The target is a DsbA family protein from Streptomyces, possibly one domain of it, and the binder is a nanobody whose residues are counted straight along the chain.

Target sequence: MSDSTTTRPVVLDVWCELQCPDCRTALDDVRALRARYGDLLEPRLRHFPLEKHRHAYAAAQAAEEAAEQGAGWPYVEAVLASTEELAARGEPFLVETARALGLDAEEFDTALIDGRHFLTVDADQAEGKAIGVTGTPTYVIDGERFDGGKSQEGLRERVEAVVDRLLGRAPSSK

Starting binder: QVQLQESGGGLVQPGGSLRLSCAASGTIIRLLDMGWYRQAPGKERELVASITSDGSTDYAESVEGRFTISRDNVKNTLYLQMNSLKPEDTAMYYCRDWWGRSWGQGTQVTVSS

Co-folded model of the target and the binder:
Amino acid sequence: MSDSTTTRPVVLDVWCELQCPDCRTALDDVRALRARYGDLLEPRLRHFPLEKHRHAYAAAQAAEEAAEQGAGWPYVEAVLASTEELAARGEPFLVETARALGLDAEEFDTALIDGRHFLTVDADQAEGKAIGVTGTPTYVIDGERFDGGKSQEGLRERVEAVVDRLLGRAPSSK
Amino acid sequence: QVQLQESGGGLVQPGGSLRLSCAASGTIIRLLDMGWYRQAPGKERELVASITSDGSTDYAESVEGRFTISRDNVKNTLYLQMNSLKPEDTAMYYCRDWWGRSWGQGTQVTVSS
């Protein structure tokens, strides 16, 4: 996209994995930030599957396939709504979720079986490690890393302070 | 690859009406939280109307009561019905999904007497 105005969106990288319940809460924070900043804030999902979560790698690949079918974030939200189901059921849950959303479930299943998106997920994880991500969720904005979870009092306000500074706005009292 | 194509803009007199369309491909619009944005020359792009995947709508104060956002899931198309148009509504109008980075080329709406 070419933007001929003087305003460019602030990019917010959200390092997540789909078996992590705290990432569900982080999406609530991202929604609140988007509601406040609108089009001036661009969230991006970055994959950081945790070793302790058996299905995190498969779920990250599933999110990539959903994105390829044009529904990445809706899929991420649907899976994070039921992290216990993912933990209990694994890939069948991932495919069933795609089907329930109306995505091409056969192509979805093929993508998971073939490891279509494994290298993409692996590259994200390697980059996350290289910049110091050790857990999820982690926010990265303007090169600053904010380790955290859910709606910790200081986390969202710290992100807001950075966004306001980059946009030339007064700090929020929220 | 998600692509969004706006159409339906044009020149209209104050008090007139237009319906904008945003045809989507590479995605299922029913699943998306979508919005219509506008940008007048020299101004920041602003959200004027939004619709969530579950059908909830919201509007900027400046257009509430005059504009209606809707979608047709069969045609995979988002709409903005604009009534009682004012010169202040003159802008390039864009559609975009809430999470994505996809912008269309926009469609120009010009309201002048």

Every structure and every change in binding described here was computed by a model scoring predicted interfaces; nothing was measured.

## Candidate 1: I28N

I28N, in CDR1 of the starting binder, was predicted to bind worse. The swap exchanged a greasy, branched side chain for a small polar one that can form hydrogen bonds. The model could not place the starting binder on the target with any confidence, and it could not place the N28 version either. With no trustworthy contacts before or after, the predicted loss has no structural explanation. I28 stayed, and the starting binder remained the running best.

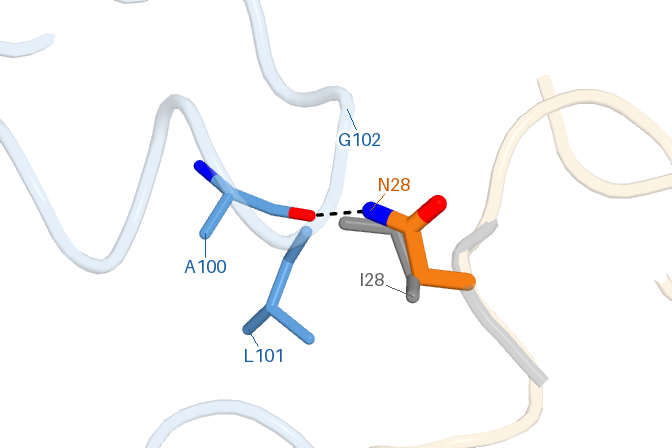
I28N, with the old binder laid onto the new pose, near the target's A100, L101 and G102; the old side chain is gray, the new one orange and the target's residues blue. Only one of the repeated predictions is pictured each time, with dashes for its possible hydrogen bonds; the text goes by what most predictions agree on, which may be fewer bonds.

## Candidate 2: D33F

D33F was expected to be a weaker binder than the running best. D33 also sits in CDR1, and here a short, negatively charged side chain gave way to a large, uncharged aromatic ring. As before, neither version settled into a reliable pose. It is tempting to tell a story about charge or bulk, but the contacts that would support one are missing. D33 was kept.

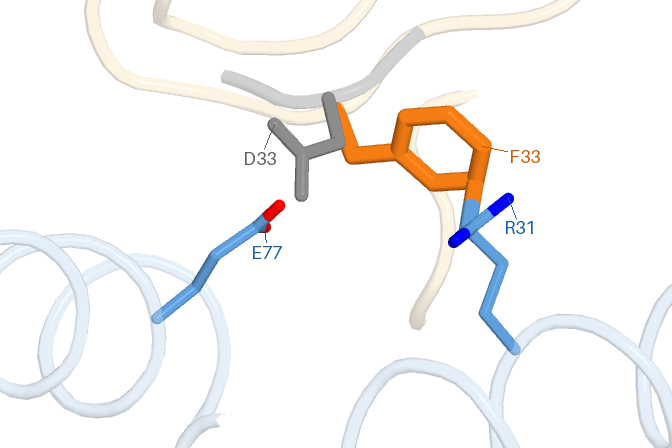
D33F, with the old binder laid onto the new pose, near the target's R31 and E77.

## Candidate 3: W98F

W98F, in CDR3, was predicted to bind far better. W98 had no dependable contacts, because the starting binder had no dependable pose. With F98 the model found one: the ring lay against the target's R31, R34 and A35, which share a helix, and the backbone of F98 formed a hydrogen bond to the target's R34.

Phenylalanine keeps an aromatic face but is smaller than tryptophan, so a likely reason is that it suits the space beside this helix better. F98 was carried forward, and the design with W98F became the running best.

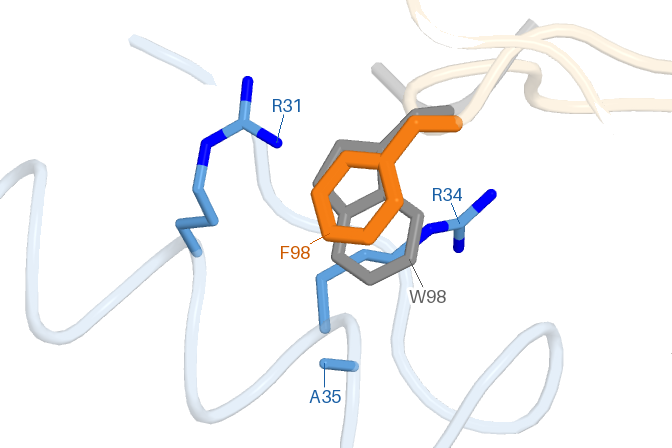
W98F near the target's R31, R34 and A35.

## Candidate 4: L31A

L31A, made on top of W98F, was expected to enhance affinity. In the running best, L31 of CDR1 rested against the target's P74 and L101. A31 kept only the contact with L101, so the swap gave up some greasy surface and was still favored.

The neighbors changed too. I28 now reached the target's L103, and the side chain of R30 moved its hydrogen bond from the backbone of the target's L101 to that of A100, while also touching G102. W99 lost its contact with the target's L27. One plausible reading is that a smaller side chain at position 31 let the rest of CDR1 sit better. A31 was carried forward, making W98F/L31A the running best.

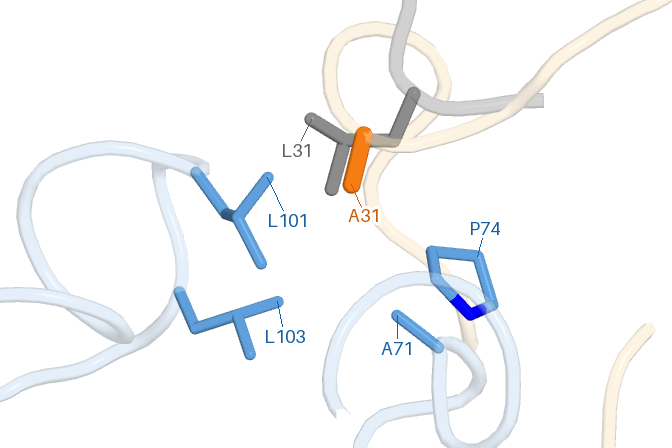
L31A near the target's A71, P74, L101 and L103.

## Candidate 5: W99Y

W99Y was predicted to bind far worse. In the running best, W99 of CDR3 was the most widely connected residue in view: it lay against the target's V30, R31, R34, P43, W73, P74 and E77, and also hydrogen-bonded to E77. With Y99 the model no longer had a pose it could trust.

Tyrosine is aromatic and can form hydrogen bonds, so those two properties were evidently not enough. The likelier loss is size, since tyrosine has less ring surface to spread over so many neighbors. W99 was kept.

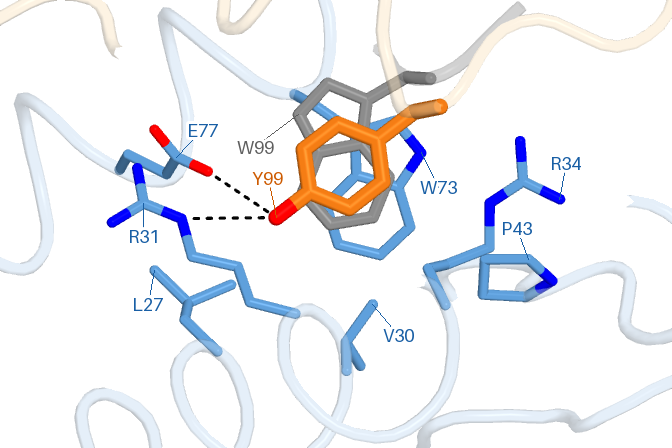
W99Y near the target's L27, V30, R31, R34, P43, W73 and E77.

## Candidate 6: I28N

I28N, the same swap as in the first candidate but now made on W98F/L31A, was expected to be a stronger binder. I28 had been touching the target's G102 and L103, and N28 held no steady contact of its own. T27 and V2 also let go of the target's G70.

In exchange, L47, a framework residue, came to rest on the target's A35, and the backbone of W99 gained a hydrogen bond to R34. The gain may therefore come from how the rest of the binder settled, not from anything asparagine touched. The same swap had the opposite predicted effect in the starting binder, a reminder that an edit's value depends on its background. N28 was carried forward, and W98F/L31A/I28N became the running best.

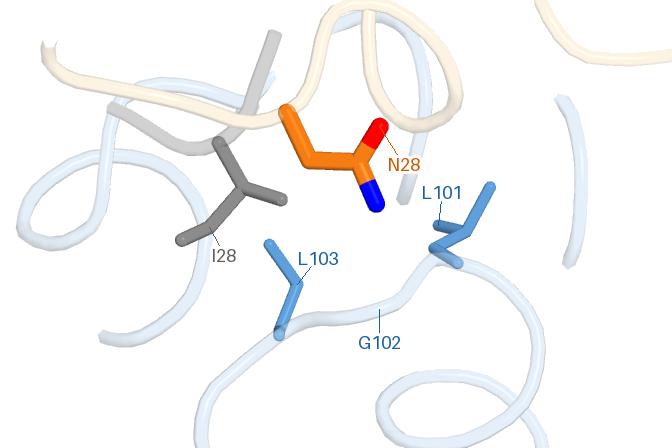
I28N near the target's L101, G102 and L103.

## Candidate 7: R101G

R101G was predicted to bind about as well as the running best. R101, near the end of CDR3, made only light contact with the target's P9, R34 and D39, and G101 made none that lasted. Nearby, the backbone of G100 lost a hydrogen bond to the target's R34 and W103 lost one to D39, while R30 gained contact with L101.

Removing a long, charged side chain cost almost nothing in the prediction, which suggests that this arginine was contributing little. With no gain to justify the change, R101 stayed.

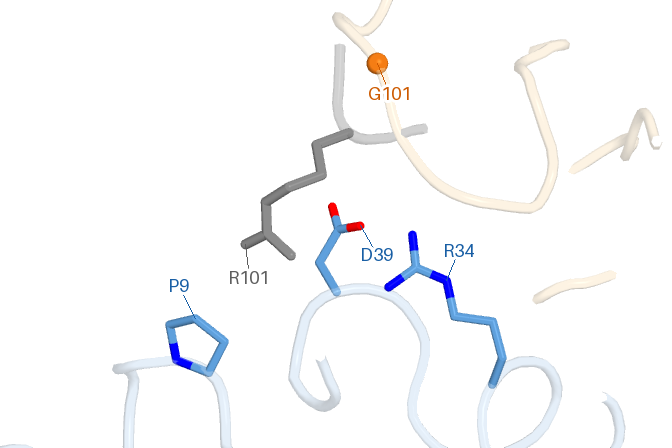
R101G near the target's P9, R34 and D39.

## Candidate 8: R101E

R101E was expected to reduce affinity sharply. This swap reversed the charge at position 101, and E101 ended up close to the target's E42, another negative residue. W99 gained contact with the target's P74 and W103 with D39, but the side chain of R30 lost its hydrogen bond to the backbone of A100.

Since losing the side chain altogether had been tolerated, the probable culprit is the negative charge itself, repelled by the acidic residue nearby. R101 was kept.

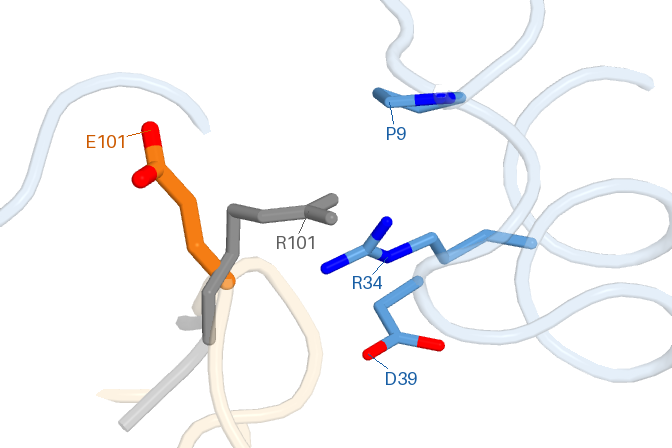
R101E near the target's P9, R34 and D39.

## Candidate 9: L32Y

L32Y was predicted to bind far worse. L32 of CDR1 brushed lightly against the target's G70, A71 and P74. Y32 made fuller contact with A71 and P74, yet the whole pose shifted. W99 picked up contacts with the target's P74 and E77, including a hydrogen bond to E77, but its backbone lost the bond to R34, and L47 came away from A35.

More contact at the edited position did not mean a better design. A bulky ring may simply have been too large here, pushing the binder out of its preferred placement. L32 was kept.

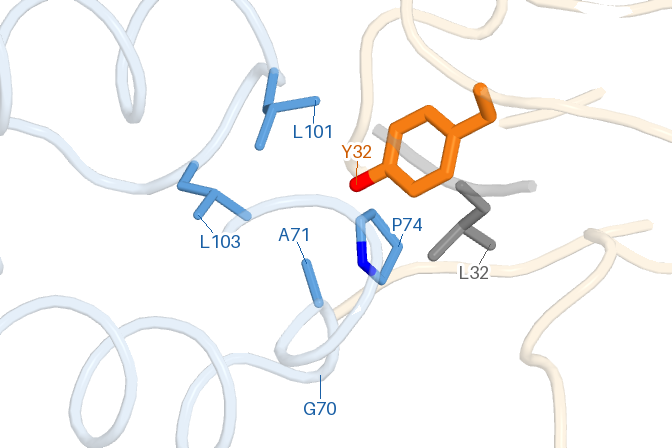
L32Y near the target's G70, A71, P74, L101 and L103.

## Candidate 10: A31S

A31S was expected to be a much weaker binder. A31, itself the product of an earlier swap, sat lightly against the target's A71, P74, L101 and L103. Serine is only slightly larger than alanine, but it brings a polar hydroxyl, and with S31 the model lost its confidence in any pose.

The surroundings are mostly nonpolar, so polarity is a reasonable suspect, although without a reliable pose this cannot be checked. A31 was kept.

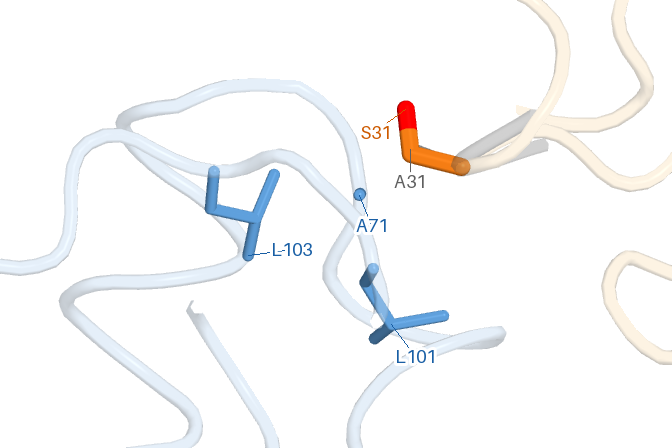
A31S, with the variant laid onto the earlier design's pose, near the target's A71, L101 and L103.

## Candidate 11: R101K

R101K came out level with the running best, with no real change in affinity expected. Lysine preserved the positive charge of R101 but traded the light contacts with the target's P9, R34 and D39 for a salt bridge with E42.

On paper a new salt bridge sounds like a gain, but the prediction gave it no credit. One possible reason is that a charge pair at an exposed edge earns little, because both partners must give up water to form it. R101 stayed.

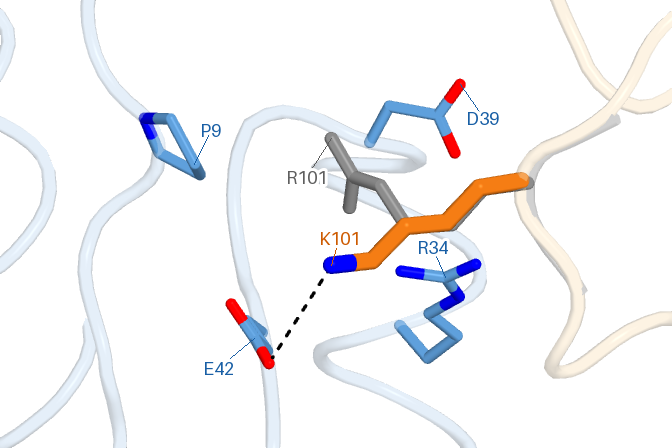
R101K near the target's P9, R34, D39 and E42.

## Candidate 12: D33L

D33L was predicted to bind far worse. D33 sat near the target's E77, negative beside negative, which looks unfavorable. L33 removed that clash of charges and lightly touched the target's R31, P74 and E77, but L47 lost its contact with A35.

Judged on charge alone, this swap should have helped. The contacts do not account for the size of the predicted loss, and it is better to say so than to invent a cause. D33 was kept.

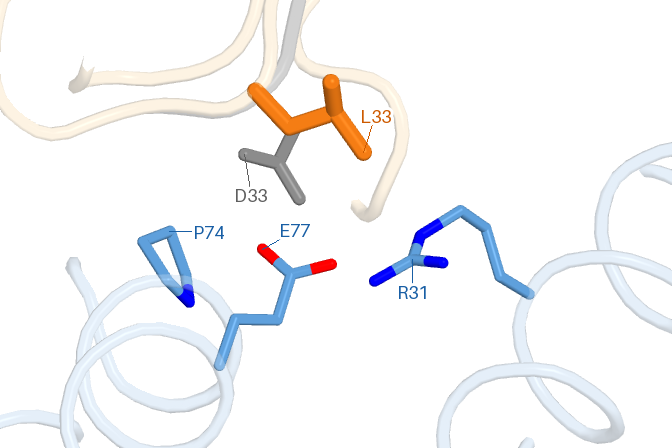
D33L near the target's R31, P74 and E77.

## Candidate 13: S53L

S53L was expected to reduce affinity. S53, in CDR2, only grazed the target's P74 and L101, while L53 pressed more fully against both. Greasy side chains meeting greasy neighbors would normally look promising, yet the prediction went the other way.

Nothing in the contacts explains why. The useful lesson is that added nonpolar contact is not automatically a benefit. S53 was kept.

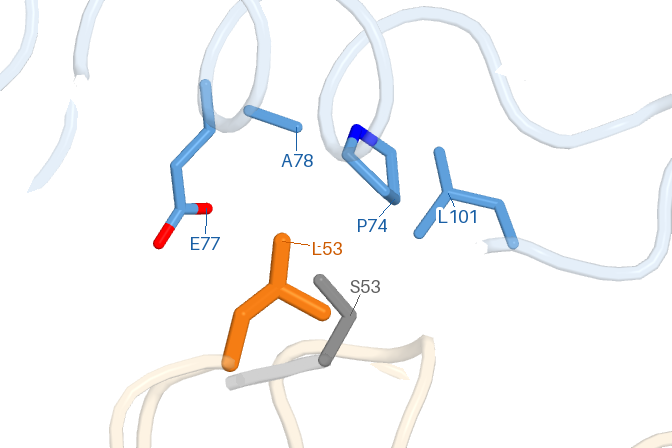
S53L near the target's P74, E77, A78 and L101.

## Candidate 14: R96H

R96H was predicted to bind far worse. R96, at the start of CDR3, formed a salt bridge with the target's D39 while lying close to the positively charged R34. H96 only skimmed those two residues, and the salt bridge was gone. New contacts from R30 to the target's L101, W99 to P74 and W103 to D39 did not make up for it.

Histidine is shorter than arginine and often uncharged, so losing the pairing with D39 is the likely cost. R96 was kept.

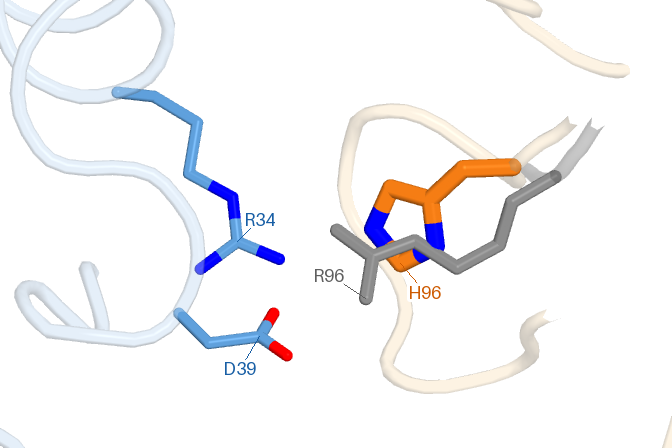
R96H near the target's R34 and D39.

## Candidate 15: L32S

L32S was expected to be a far weaker binder. Where tyrosine had enlarged this position, serine shrank it and made it polar. The light contacts of L32 with the target's G70 and A71 disappeared, leaving only a faint one with P74.

Leucine probably does its work here as a mid-sized, nonpolar side chain, a reading that fits the predicted losses with both the larger tyrosine and the smaller serine. L32 was kept.

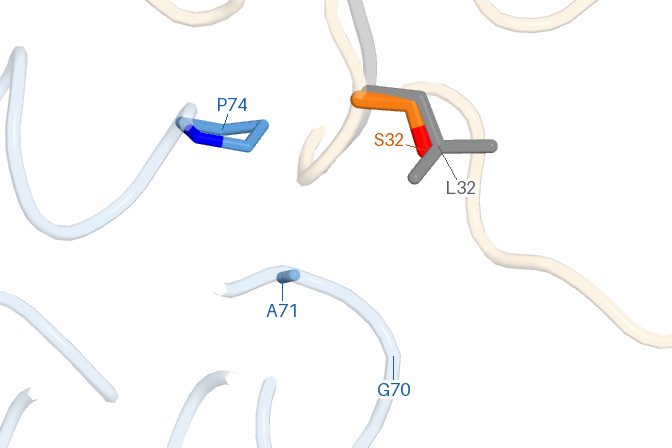
L32S near the target's G70, A71 and P74.

## Candidate 16: F98W

F98W, which restored the original tryptophan in the improved background, was predicted to bind far worse. W98 still lay against the target's R31, R34 and A35 and kept its backbone hydrogen bond to R34. The side chains of T27 and N28 even gained hydrogen bonds to the backbones of the target's Q69 and G102, while L47 lost its contact with A35.

The contacts at position 98 were unchanged, so they cannot explain the drop. The extra bulk of tryptophan may fit less comfortably, but that is only an inference. F98 was kept.

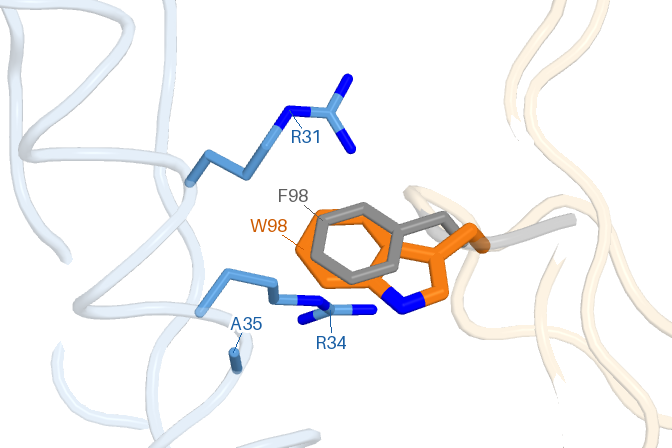
F98W near the target's R31, R34 and A35.

## What this target wants from a binder

The overall best was W98F/L31A/I28N, predicted to bind far better than the starting binder.

Final binder: QVQLQESGGGLVQPGGSLRLSCAASGTNIRALDMGWYRQAPGKERELVASITSDGSTDYAESVEGRFTISRDNVKNTLYLQMNSLKPEDTAMYYCRDFWGRSWGQGTQVTVSS

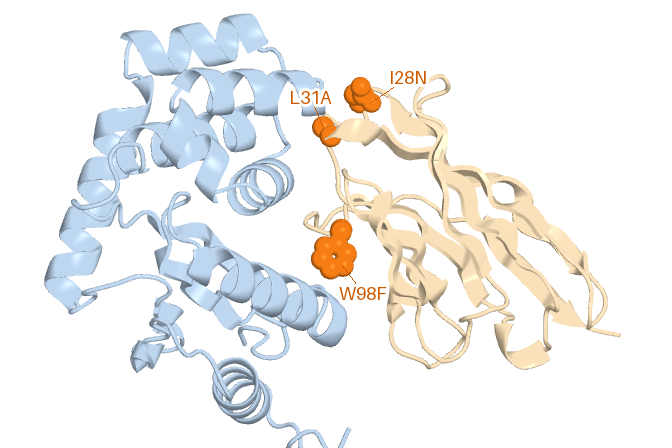
The whole final complex, with the target in pale blue, the binder in pale orange and the side chains that differ from the start as orange spheres.

The predictions favor a CDR3 that sets aromatic rings against the target's helix around R31, R34 and A35. Position 98 should be phenylalanine, since tryptophan was disfavored in both backgrounds. Position 99 should keep its tryptophan, whose broad surface tyrosine did not replace. Position 96 wants arginine, to pair with the target's D39.

In CDR1, the predictions favor small and nonpolar at position 31, where alanine did better than leucine or serine, and leucine at position 32. D33 is best left alone, though the reason is unclear. Asparagine at position 28 helped only after the other two swaps were in place, so its benefit should not be assumed elsewhere.

Position 101 tolerates arginine, lysine or glycine, but a negative charge near the target's E42 should be avoided. In CDR2, serine at position 53 was preferred to leucine. Above all, adding bulk or contact for its own sake is a poor guide: several swaps that touched more of the target were still predicted to bind worse.